Target, the NifU N-terminal domain-containing protein of the NIF iron–sulfur cluster assembly system, from the Parcubacteria group: MDEEIYKENILDHNRNPHNREVLDEYDLRGGGTNPTCGDELELFVKLGEDGKVTHATFLGSGCAISQAGASMLTDKLKGLPGQGMTLAGLKLLAPGDIYSMLGIHISPGRVNCALLAYRALNDGLKNAKA
Starting binder, a nanobody: QVQLVETGGGLVQAGGSLRLSCVASGGTSSIEVIGWFRQAPGKERDFVAGIDLDKGKLYYQDSVKGRFTISRDNAKNTVYLQMNSLKPEDTAVYYCKAAIKITGTRYEDNAVWGRGTLVTVSS

Modelled complex:
């Protein structure tokens, strides 16, 4: 059904992660750790002069959900060329948006994995405003 | 806690205009960004326009640039979306969303949604 399609997409992103690389020029850099499993993740975002995301990348290791989540989130931030999210859009992302992006039921025990990249993004947003 | 209420939706003919209001209450000094999103039947919620309340910077989805204008009235704790030159494709439920300023470790549940207001654009 619909959830099986989402599970396959998660597996594909885990096997062939998008945007897994260092970014030398960035406007936002954030990190996160999952104390339950030791996953660590860094997220990098570059904004263009129009305030839209032009590049979004991540580095890290961890479980399938956290890696697929980072791969999918960085794709969501970038969008199609010229269609990246705005800084306002980044600040407006919430956990519900991440769950919808993943498209599967997230049990309480998997929430830290599912939200790892999202928390790294928020860490980057907090540091940029400090 | 922050609460948002949208008003101003309704039925309008193509080419017409509507102004939506997003009234914020409760802890409004903590709001960093207010944005408008819309959800057409069978579609995901899409970003439409946003305003950074600290810096005043405005953001628009490309499909609404030049037709929609976001603005604010701080005395009324209200953000407006002026929608001109409306098209049938603009038909959707419109939601406002607030992002709370990121401080410390409370960012996990930092967004607030309004309940939505329906805009229908007939051809």
């Amino acid at each position: 059904m619909d959830e099986e399609i989402y599970k396959e997409n998660i597996l594909d992103h885990n096997r062939n992660p998008h945007n897994r690389e260092v970014l030398d020029e960035y406007d936002l850099r954030g990190g996160g750790t999952n104390p339950t499993c030791g996953d660590e993740l860094e997220l990098f975002v570059k904004l263009g002069e129009d305030g839209k995301v032009t590049h979004a990348t991540f580095l890290g290791s961890g479980c399938a959900i956290s890696q697929a989540g980072a791969s999918m989130l960085t794709d969501k931030l970038k969008g199609l060329p010229g269609q990246g999210m705005t800084l306002a859009g980044l600040k407006l992302l919430a956990p519900g948006d991440i769950y919808s992006m993943l498209g599967i039921h997230i049990s309480p025990g998997r929430v830290n994995c599912a939200l790892l990249a999202y928390r790294a993004l928020n860490d980057g947003l907090k540091n940029a405003k400090a | 806690q922050v609460q948002l209420v949208e008003t101003g939706g309704g039925l309008v003919q193509a080419g017409g205009s509507l102004r939506l209001s997003c009234v914020a209450s409760g802890g409004t000094s903590s709001i960093e960004v207010i944005g408008w999103f819309r959800q057409a039947p069978g579609k995901e919620r899409d970003f439409v326009a946003g305003i950074d309340l600290d810096k005043g910077k405005l953001y628009y989805q490309d499909s609404v640039k030049g037709r929609f204008t976001i603005s604010r009235d701080n005395a009324k704790n209200t953000v407006y979306l002026q929608m001109n030159s409306l098209k049938p494709e603009d038909t959707a439920v419109y939601y406002c969303k607030a992002a709370i300023k990121i401080t410390g470790t409370r960012y996990e549940d930092n967004a607030v949604w309004g309940r939505g207001t329906l805009v229908t654009v007939s051809s």

Proteins of the NifU family serve as scaffolds on which iron–sulfur clusters are built. The site on this target combines a helix and loop from Leu87 to Ala94, a short turn from Pro95 to Asp97, a second helix from Tyr118 to Lys126, and a loop from Glu49 to Lys52. It mixes greasy residues such as Leu92 with basic ones such as Lys91 and Arg119.

Binder residues are numbered straight along the chain, not by an antibody scheme. In the starting model, the binder's Val33, Phe37 and Phe47 rest against target Leu92, its Asp52 pairs with target Lys91 and Lys129, and its Tyr59 covers target Thr86, Leu87 and Ala88.

All structures and outcomes here are computed, not measured: each verdict reflects how a structure prediction model rates that variant's interface. The template is the best design so far, beginning with the starting binder.

## Candidate 1: positions 34, 104, 105 and 109

What happens when Ile34 to Thr in CDR1 joins three CDR3 swaps, Gly104 to Ala, Thr105 to Asp and Asp109 to Glu?

Prediction: the set is predicted to strengthen binding, and all four swaps enter the template. Residue 34 touches nothing steadily before or after, and residue 104 still only grazes target Lys126. Asp105 comes lightly near target Arg119, and Glu109 now brushes target Ala94, Pro95 and Gly96. Nearby, binder Tyr107 gains contact with target Val111 and Asn112, while Glu32 stops packing on Lys91. Glutamate's extra length may help it reach the turn, but the four swaps cannot be separated.

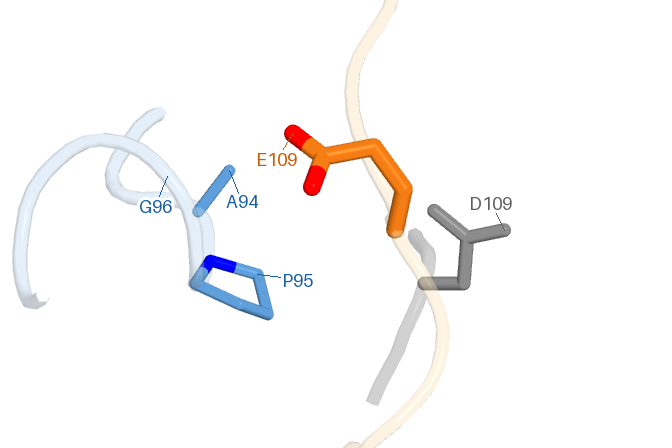
Asp109 to Glu, old side chain gray and new one orange, with target Ala94, Pro95 and Gly96 in blue. The close-ups each come from a single predicted structure, whose polar contacts are dashed; the discussion ignores those that don't recur across predictions.

## Candidate 2: positions 107 and 111

Both swaps are in CDR3: Tyr107 to Asn trades a large aromatic for a small polar residue, and Ala111 to Met does roughly the reverse. Does the exchange pay?

Prediction: yes, the pair is predicted to strengthen binding and joins the template. Tyr107 gives up packing on target Val111, Asn112, Leu115 and Arg119, plus two hydrogen bonds, and Asn107 merely grazes Pro95. Met111, however, packs on target Leu92 and Ala94, which alanine only skimmed. Binder Ile102 also gains Lys91, though Glu32 loses its salt bridge there. A larger nonpolar side chain plausibly suits this greasy patch.

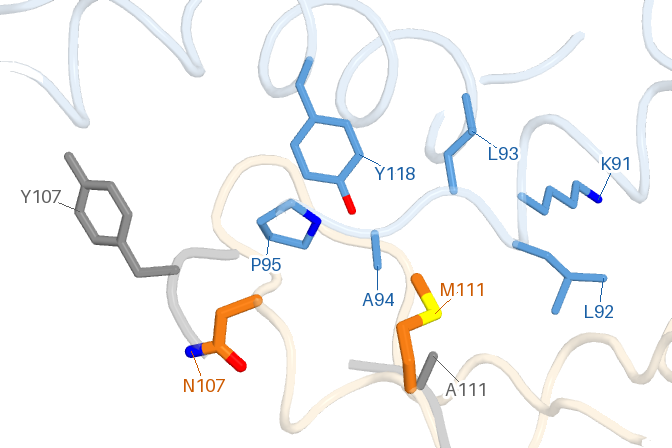
Tyr107 to Asn and Ala111 to Met, the old binder laid onto the new pose, near target Lys91 to Pro95 and Tyr118.

## Candidate 3: positions 106 and 107

Can CDR3 accept two small hydroxyl residues, with Arg106 to Thr and Asn107 to Ser?

Prediction: this candidate is predicted to weaken binding severely, so the template stands. Arg106 had hydrogen-bonded to the backbone of target Leu90 and Lys91 and to Asn122, which it also packed on. Thr106 only skims Pro95, Tyr118 and Arg119. Residue 107 grazes Pro95 either way. Threonine is probably too short and too weakly polar to replace arginine.

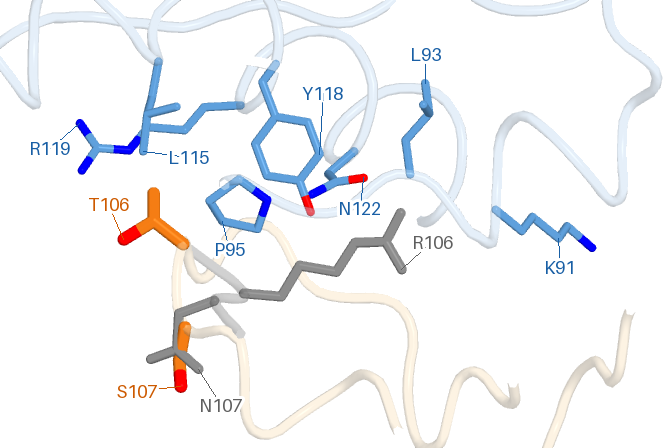
Arg106 to Thr and Asn107 to Ser, with target Lys91, Leu93, Pro95, Leu115, Tyr118, Arg119 and Asn122.

## Candidate 4: positions 55, 103, 107 and 111

Lys55 to Arg in CDR2 comes with Thr103 to Val, Asn107 to Asp and Met111 to Ala in CDR3. Is a new acid worth a lost methionine?

Prediction: the combination is predicted to weaken binding, and the template is unchanged. Asp107 does form a salt bridge with target Arg119 and packs on Val111 and Leu115. Against that, Ala111 barely meets Leu92 and Ala94, Arg55 sits near the like-charged Lys91, and Val103 loses a faint touch on Asn122. The lost nonpolar contact may outweigh the new charge pair, though no single swap is isolated.

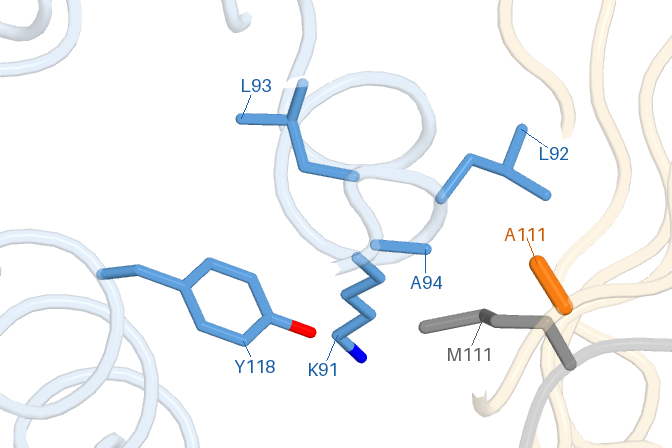
Met111 to Ala, with target Lys91, Leu92, Leu93, Ala94 and Tyr118.

## Candidate 5: positions 59 and 105

Tyr59 to Phe in CDR2 removes one hydroxyl, and Asp105 to Thr in CDR3 removes a charge. How much can such modest swaps matter?

Prediction: a great deal, since the pair is predicted to weaken binding by a wide margin, and neither swap is kept. Yet Phe59 still packs on target Thr86, Leu87 and Ala88, and adds Gly51. Residue 105 has no steady contact before or after. Binder Arg106 loses its hydrogen bond to Asn122, and Ala104 its packing on Asp123. These shifts hardly explain so large a drop.

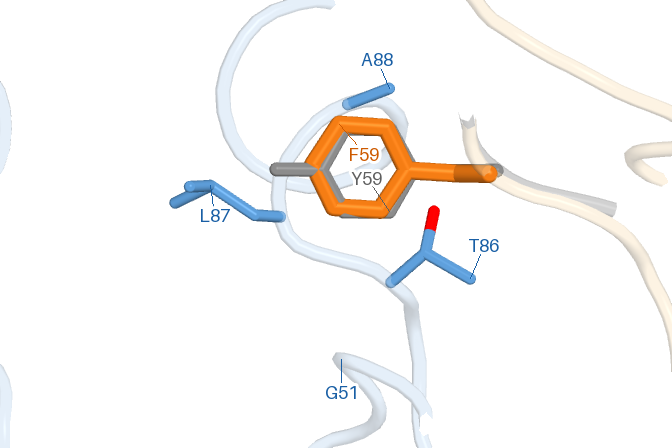
Tyr59 to Phe, with target Gly51, Thr86, Leu87 and Ala88.

## Candidate 6: positions 105 and 111

Suppose Asp105 to Asn, which removes a charge, is paired with Met111 to Ala, both in CDR3. Does the template tolerate it?

Prediction: the two swaps together are predicted to weaken binding greatly, leaving the template as it was. Ala111 again only skims target Leu92 and Ala94, while residue 105 contacts nothing steadily in either form. Binder Arg106 loses its hydrogen bond to the Lys91 backbone, although Glu32 regains a salt bridge with Lys91. Less nonpolar surface at 111 is a likely part of the cost; the share owed to 105 is unknown.

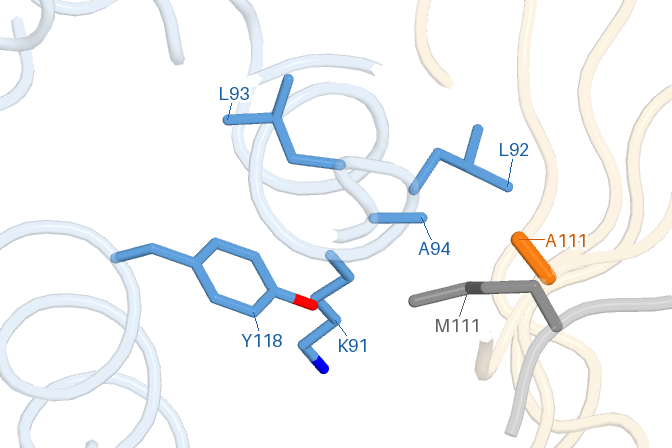
Met111 to Ala, in the setting of target Lys91, Leu92, Leu93, Ala94 and Tyr118.

## Candidate 7: positions 52, 55, 97 and 99

What follows from Asp52 to Pro and Lys55 to Arg in CDR2, with Lys97 to Thr and Ala99 to Ile in CDR3?

Prediction: this set is predicted to weaken binding drastically, and nothing carries forward. The model cannot place the variant reliably, so its new contacts cannot be read. In the template, Asp52 pairs with target Lys91, and Lys97 packs on Leu92, hydrogen-bonds to its backbone and pairs with target Asp97. Proline and threonine carry no charge to keep either pairing, a probable part of the loss.

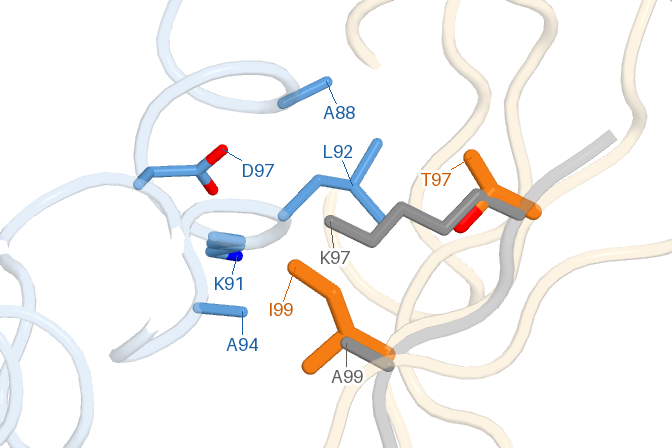
Lys97 to Thr and Ala99 to Ile, the variant laid onto the earlier pose, near target Ala88, Lys91, Leu92, Ala94 and Asp97.

## Candidate 8: positions 33, 97, 103 and 106

Val33 to Tyr in CDR1 meets Lys97 to Met, Thr103 to Asn and Arg106 to Tyr in CDR3. Can bulk stand in for charge?

Prediction: apparently not here, as the set is predicted to weaken binding by a large amount, and the template holds. No dependable placement emerges. What is at stake is Val33's packing on target Ala88, Lys91 and Leu92, together with the polar contacts of Lys97 and Arg106. Two positive charges vanish at once, which may matter most, but the swaps are inseparable.

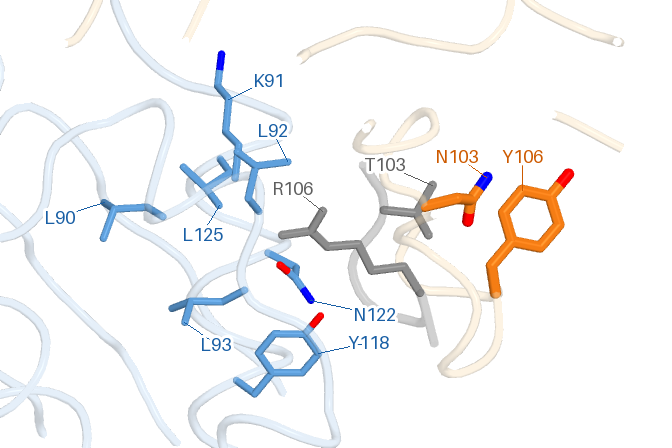
Arg106 to Tyr and Thr103 to Asn, the variant laid onto the earlier pose, near target Leu90 to Leu93, Tyr118, Asn122 and Leu125.

## Candidate 9: positions 54 and 100

Asp54 to Arg in CDR2 reverses a charge, and Ile100 to Trp in CDR3 adds a large aromatic. Do they change anything?

Prediction: they do; the pair is predicted to strengthen binding, and both swaps enter the template. Neither residue has a steady target contact, before or after. The one recorded shift is that binder Met111 moves its packing from target Leu92 to Leu93. The contacts therefore leave the gain unexplained.

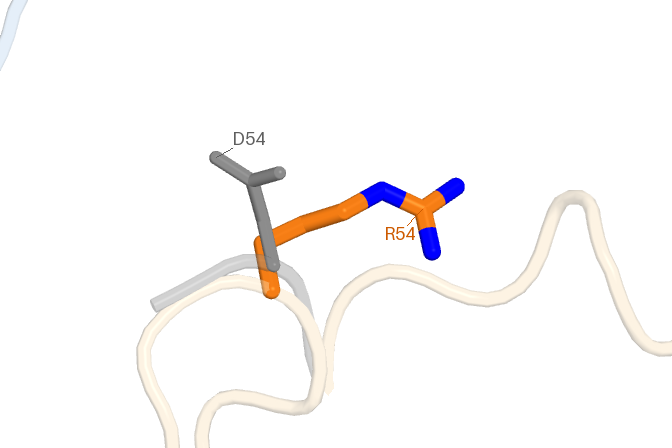
Asp54 to Arg, with no target residue close enough to be drawn.

## Candidate 10: positions 35, 59, 98 and 106

Gly35 to Asp in CDR1, Tyr59 to Lys in CDR2, and Ala98 to Val with Arg106 to Asp in CDR3: how does the interface take three charge changes?

Prediction: badly, for the set is predicted to weaken binding sharply, and the template remains. The variant has no trustworthy pose. The template's Tyr59 covers target Gly51, Thr86, Leu87 and Ala88, and Arg106 hydrogen-bonds to the Lys91 backbone and Asn122. Gly35 and Ala98 only skim Leu92. Reversing the charge at 106, beside basic Lys91, is a reasonable suspect.

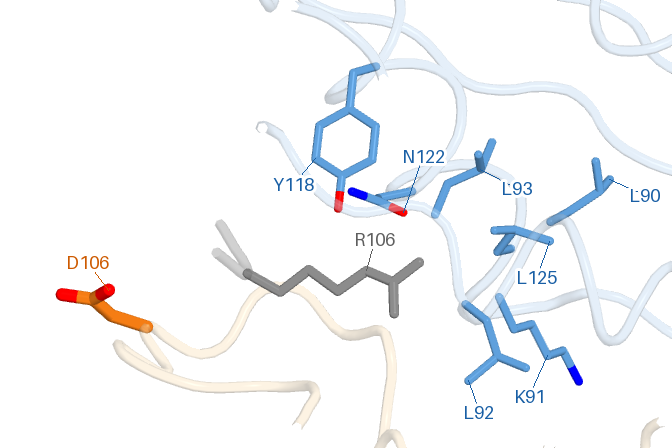
Arg106 to Asp, the variant laid onto the earlier pose, with target Leu90 to Leu93, Tyr118, Asn122 and Leu125.

## Candidate 11: positions 59 and 106

Would gentler replacements do, with Tyr59 to Ile in CDR2 and Arg106 to Asn in CDR3?

Prediction: even these are predicted to weaken binding heavily, so the template is retained. Once more the model finds no firm placement. Isoleucine is nonpolar but not aromatic, and asparagine is polar but shorter and uncharged. Each probably matches only part of what the original residue offers the target, though the pair hides their separate effects.

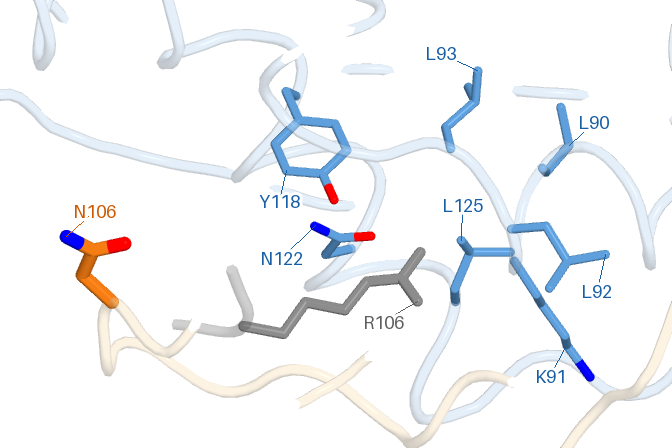
Arg106 to Asn, the variant laid onto the earlier pose, around target Leu90 to Leu93, Tyr118, Asn122 and Leu125.

## Candidate 12: positions 52 and 102

Asp52 to Ala in CDR2 deletes a charge, while Ile102 to Val in CDR3 trims one carbon. What is the combined effect?

Prediction: together they are predicted to weaken binding markedly, and the template does not move. Ala52 has no steady contact, so the salt bridge with target Lys91 is gone. Val102 keeps its packing on Leu125 but loses Lys91. Arg106 gains a hydrogen bond to the Leu93 backbone, which does not compensate. The missing charge pair is the likelier main cost, though this is not isolated.

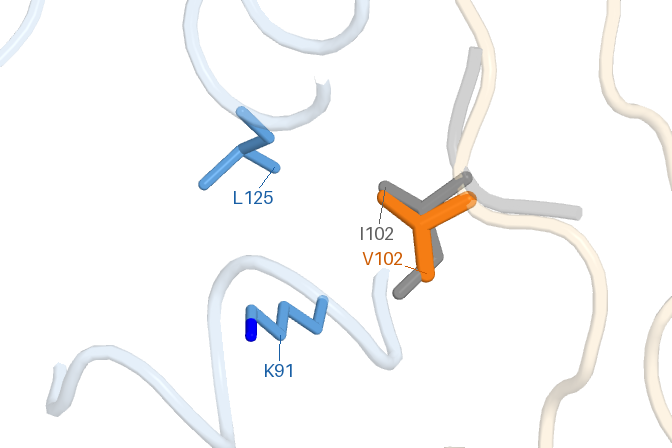
Ile102 to Val, with target Lys91 and Leu125.

## Candidate 13: positions 33, 50, 99 and 102

Val33 to Leu in CDR1, Gly50 to Thr in CDR2, and Ala99 to Asp with Ile102 to Asn in CDR3 alter four spots. Does the surface adapt?

Prediction: the group is predicted to weaken binding profoundly, and the template is kept. Its pose is unreliable. In the template, Val33 packs on target Ala88, Lys91 and Leu92, Ile102 packs on Lys91 and Leu125, and Gly50 and Ala99 make only light contact. Polar residues at 99 and 102 probably sit poorly against leucines.

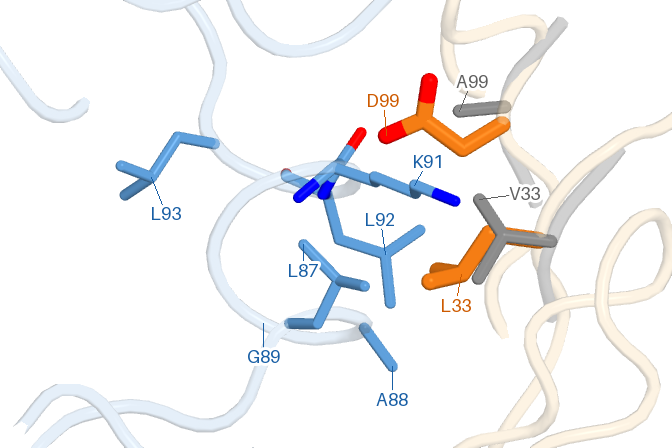
Val33 to Leu and Ala99 to Asp, the variant laid onto the earlier pose, near target Leu87 to Gly89 and Lys91 to Leu93.

## Candidate 14: positions 35, 102, 106 and 108

Consider Gly35 to Ala in CDR1 with three CDR3 swaps: Ile102 to Pro, Arg106 to Pro and Glu108 to Arg. Is the loop this flexible in its needs?

Prediction: seemingly not; the set is predicted to weaken binding very strongly, and the template persists. No credible placement results. The template's Glu108 packs on target Pro95 and hydrogen-bonds to the Gly96 backbone, while Arg106 holds the Lys91 backbone and Asn122. Proline at 106 has no charged or polar side chain to do likewise, a likely contributor.

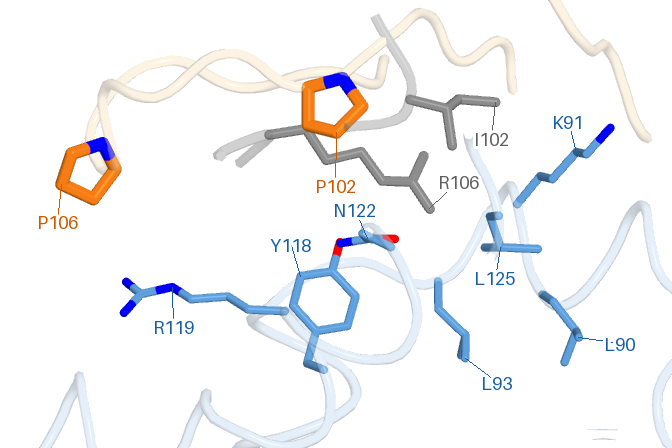
Arg106 to Pro and Ile102 to Pro, the variant laid onto the earlier pose, near target Leu90, Lys91, Leu93, Tyr118, Arg119, Asn122 and Leu125.

## Candidate 15: positions 59 and 102

Tyr59 to Ser in CDR2 and Ile102 to Thr in CDR3 both put a small hydroxyl residue where a larger one was. Is there enough left to hold?

Prediction: too little, it seems, because the pair is predicted to weaken binding very substantially, and the template survives. Ser59 packs only on target Thr86, and Thr102 has no steady contact. Arg106 also loses its hydrogen bonds to the Lys91 backbone and Asn122. New contacts by binder Lys55, Asn107 and Glu108 do not make up the difference. Lost nonpolar surface at both positions is the simplest reading.

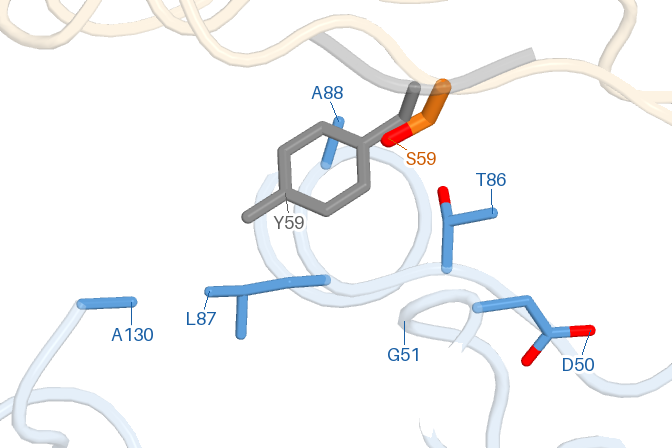
Tyr59 to Ser, with target Asp50, Gly51, Thr86, Leu87, Ala88 and Ala130.

## The overall best

The best design is Candidate 9, predicted to bind far more strongly than the starting binder. It carries Thr34, Arg54, Trp100, Ala104, Asp105, Asn107, Glu109 and Met111.

Final binder: QVQLVETGGGLVQAGGSLRLSCVASGGTSSIEVTGWFRQAPGKERDFVAGIDLRKGKLYYQDSVKGRFTISRDNAKNTVYLQMNSLKPEDTAVYYCKAAWKITADRNEENMVWGRGTLVTVSS

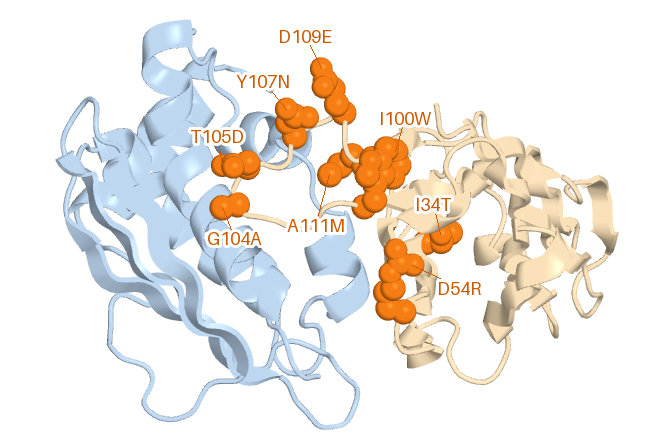
The whole final complex, target pale blue and binder pale orange, with side chains that differ from the start as orange spheres.

## What this target wants from a binder

The predictions favor a nonpolar core with charged and polar contacts around it. Val33, Phe37, Phe47, Ile102 and Met111 supply the greasy surface facing target Leu92 and its neighbors. Met111 looks better than alanine, which appears in two losing candidates, though always in company.

Arg106 is the most consistent position: threonine, tyrosine, aspartate, asparagine and proline all accompany large losses. A long, positively charged side chain that reaches the Lys91 backbone and Asn122 seems to be needed. Tyr59 is similar, with phenylalanine, lysine, isoleucine and serine all losing, although the phenylalanine case is not explained by contacts. Asp52 is best left acidic, opposite target Lys91, and Lys97 basic, against Leu92 and its backbone.

The predictions advise against proline, reversed charge or small polar residues at these contact positions. They also warn against counting contacts alone: losing Tyr107's many contacts accompanies a gain, Asp107's new salt bridge does not rescue its candidate, and the swaps at 54 and 100 help without touching the target. Since every candidate combines swaps, each lesson about a single position remains an inference.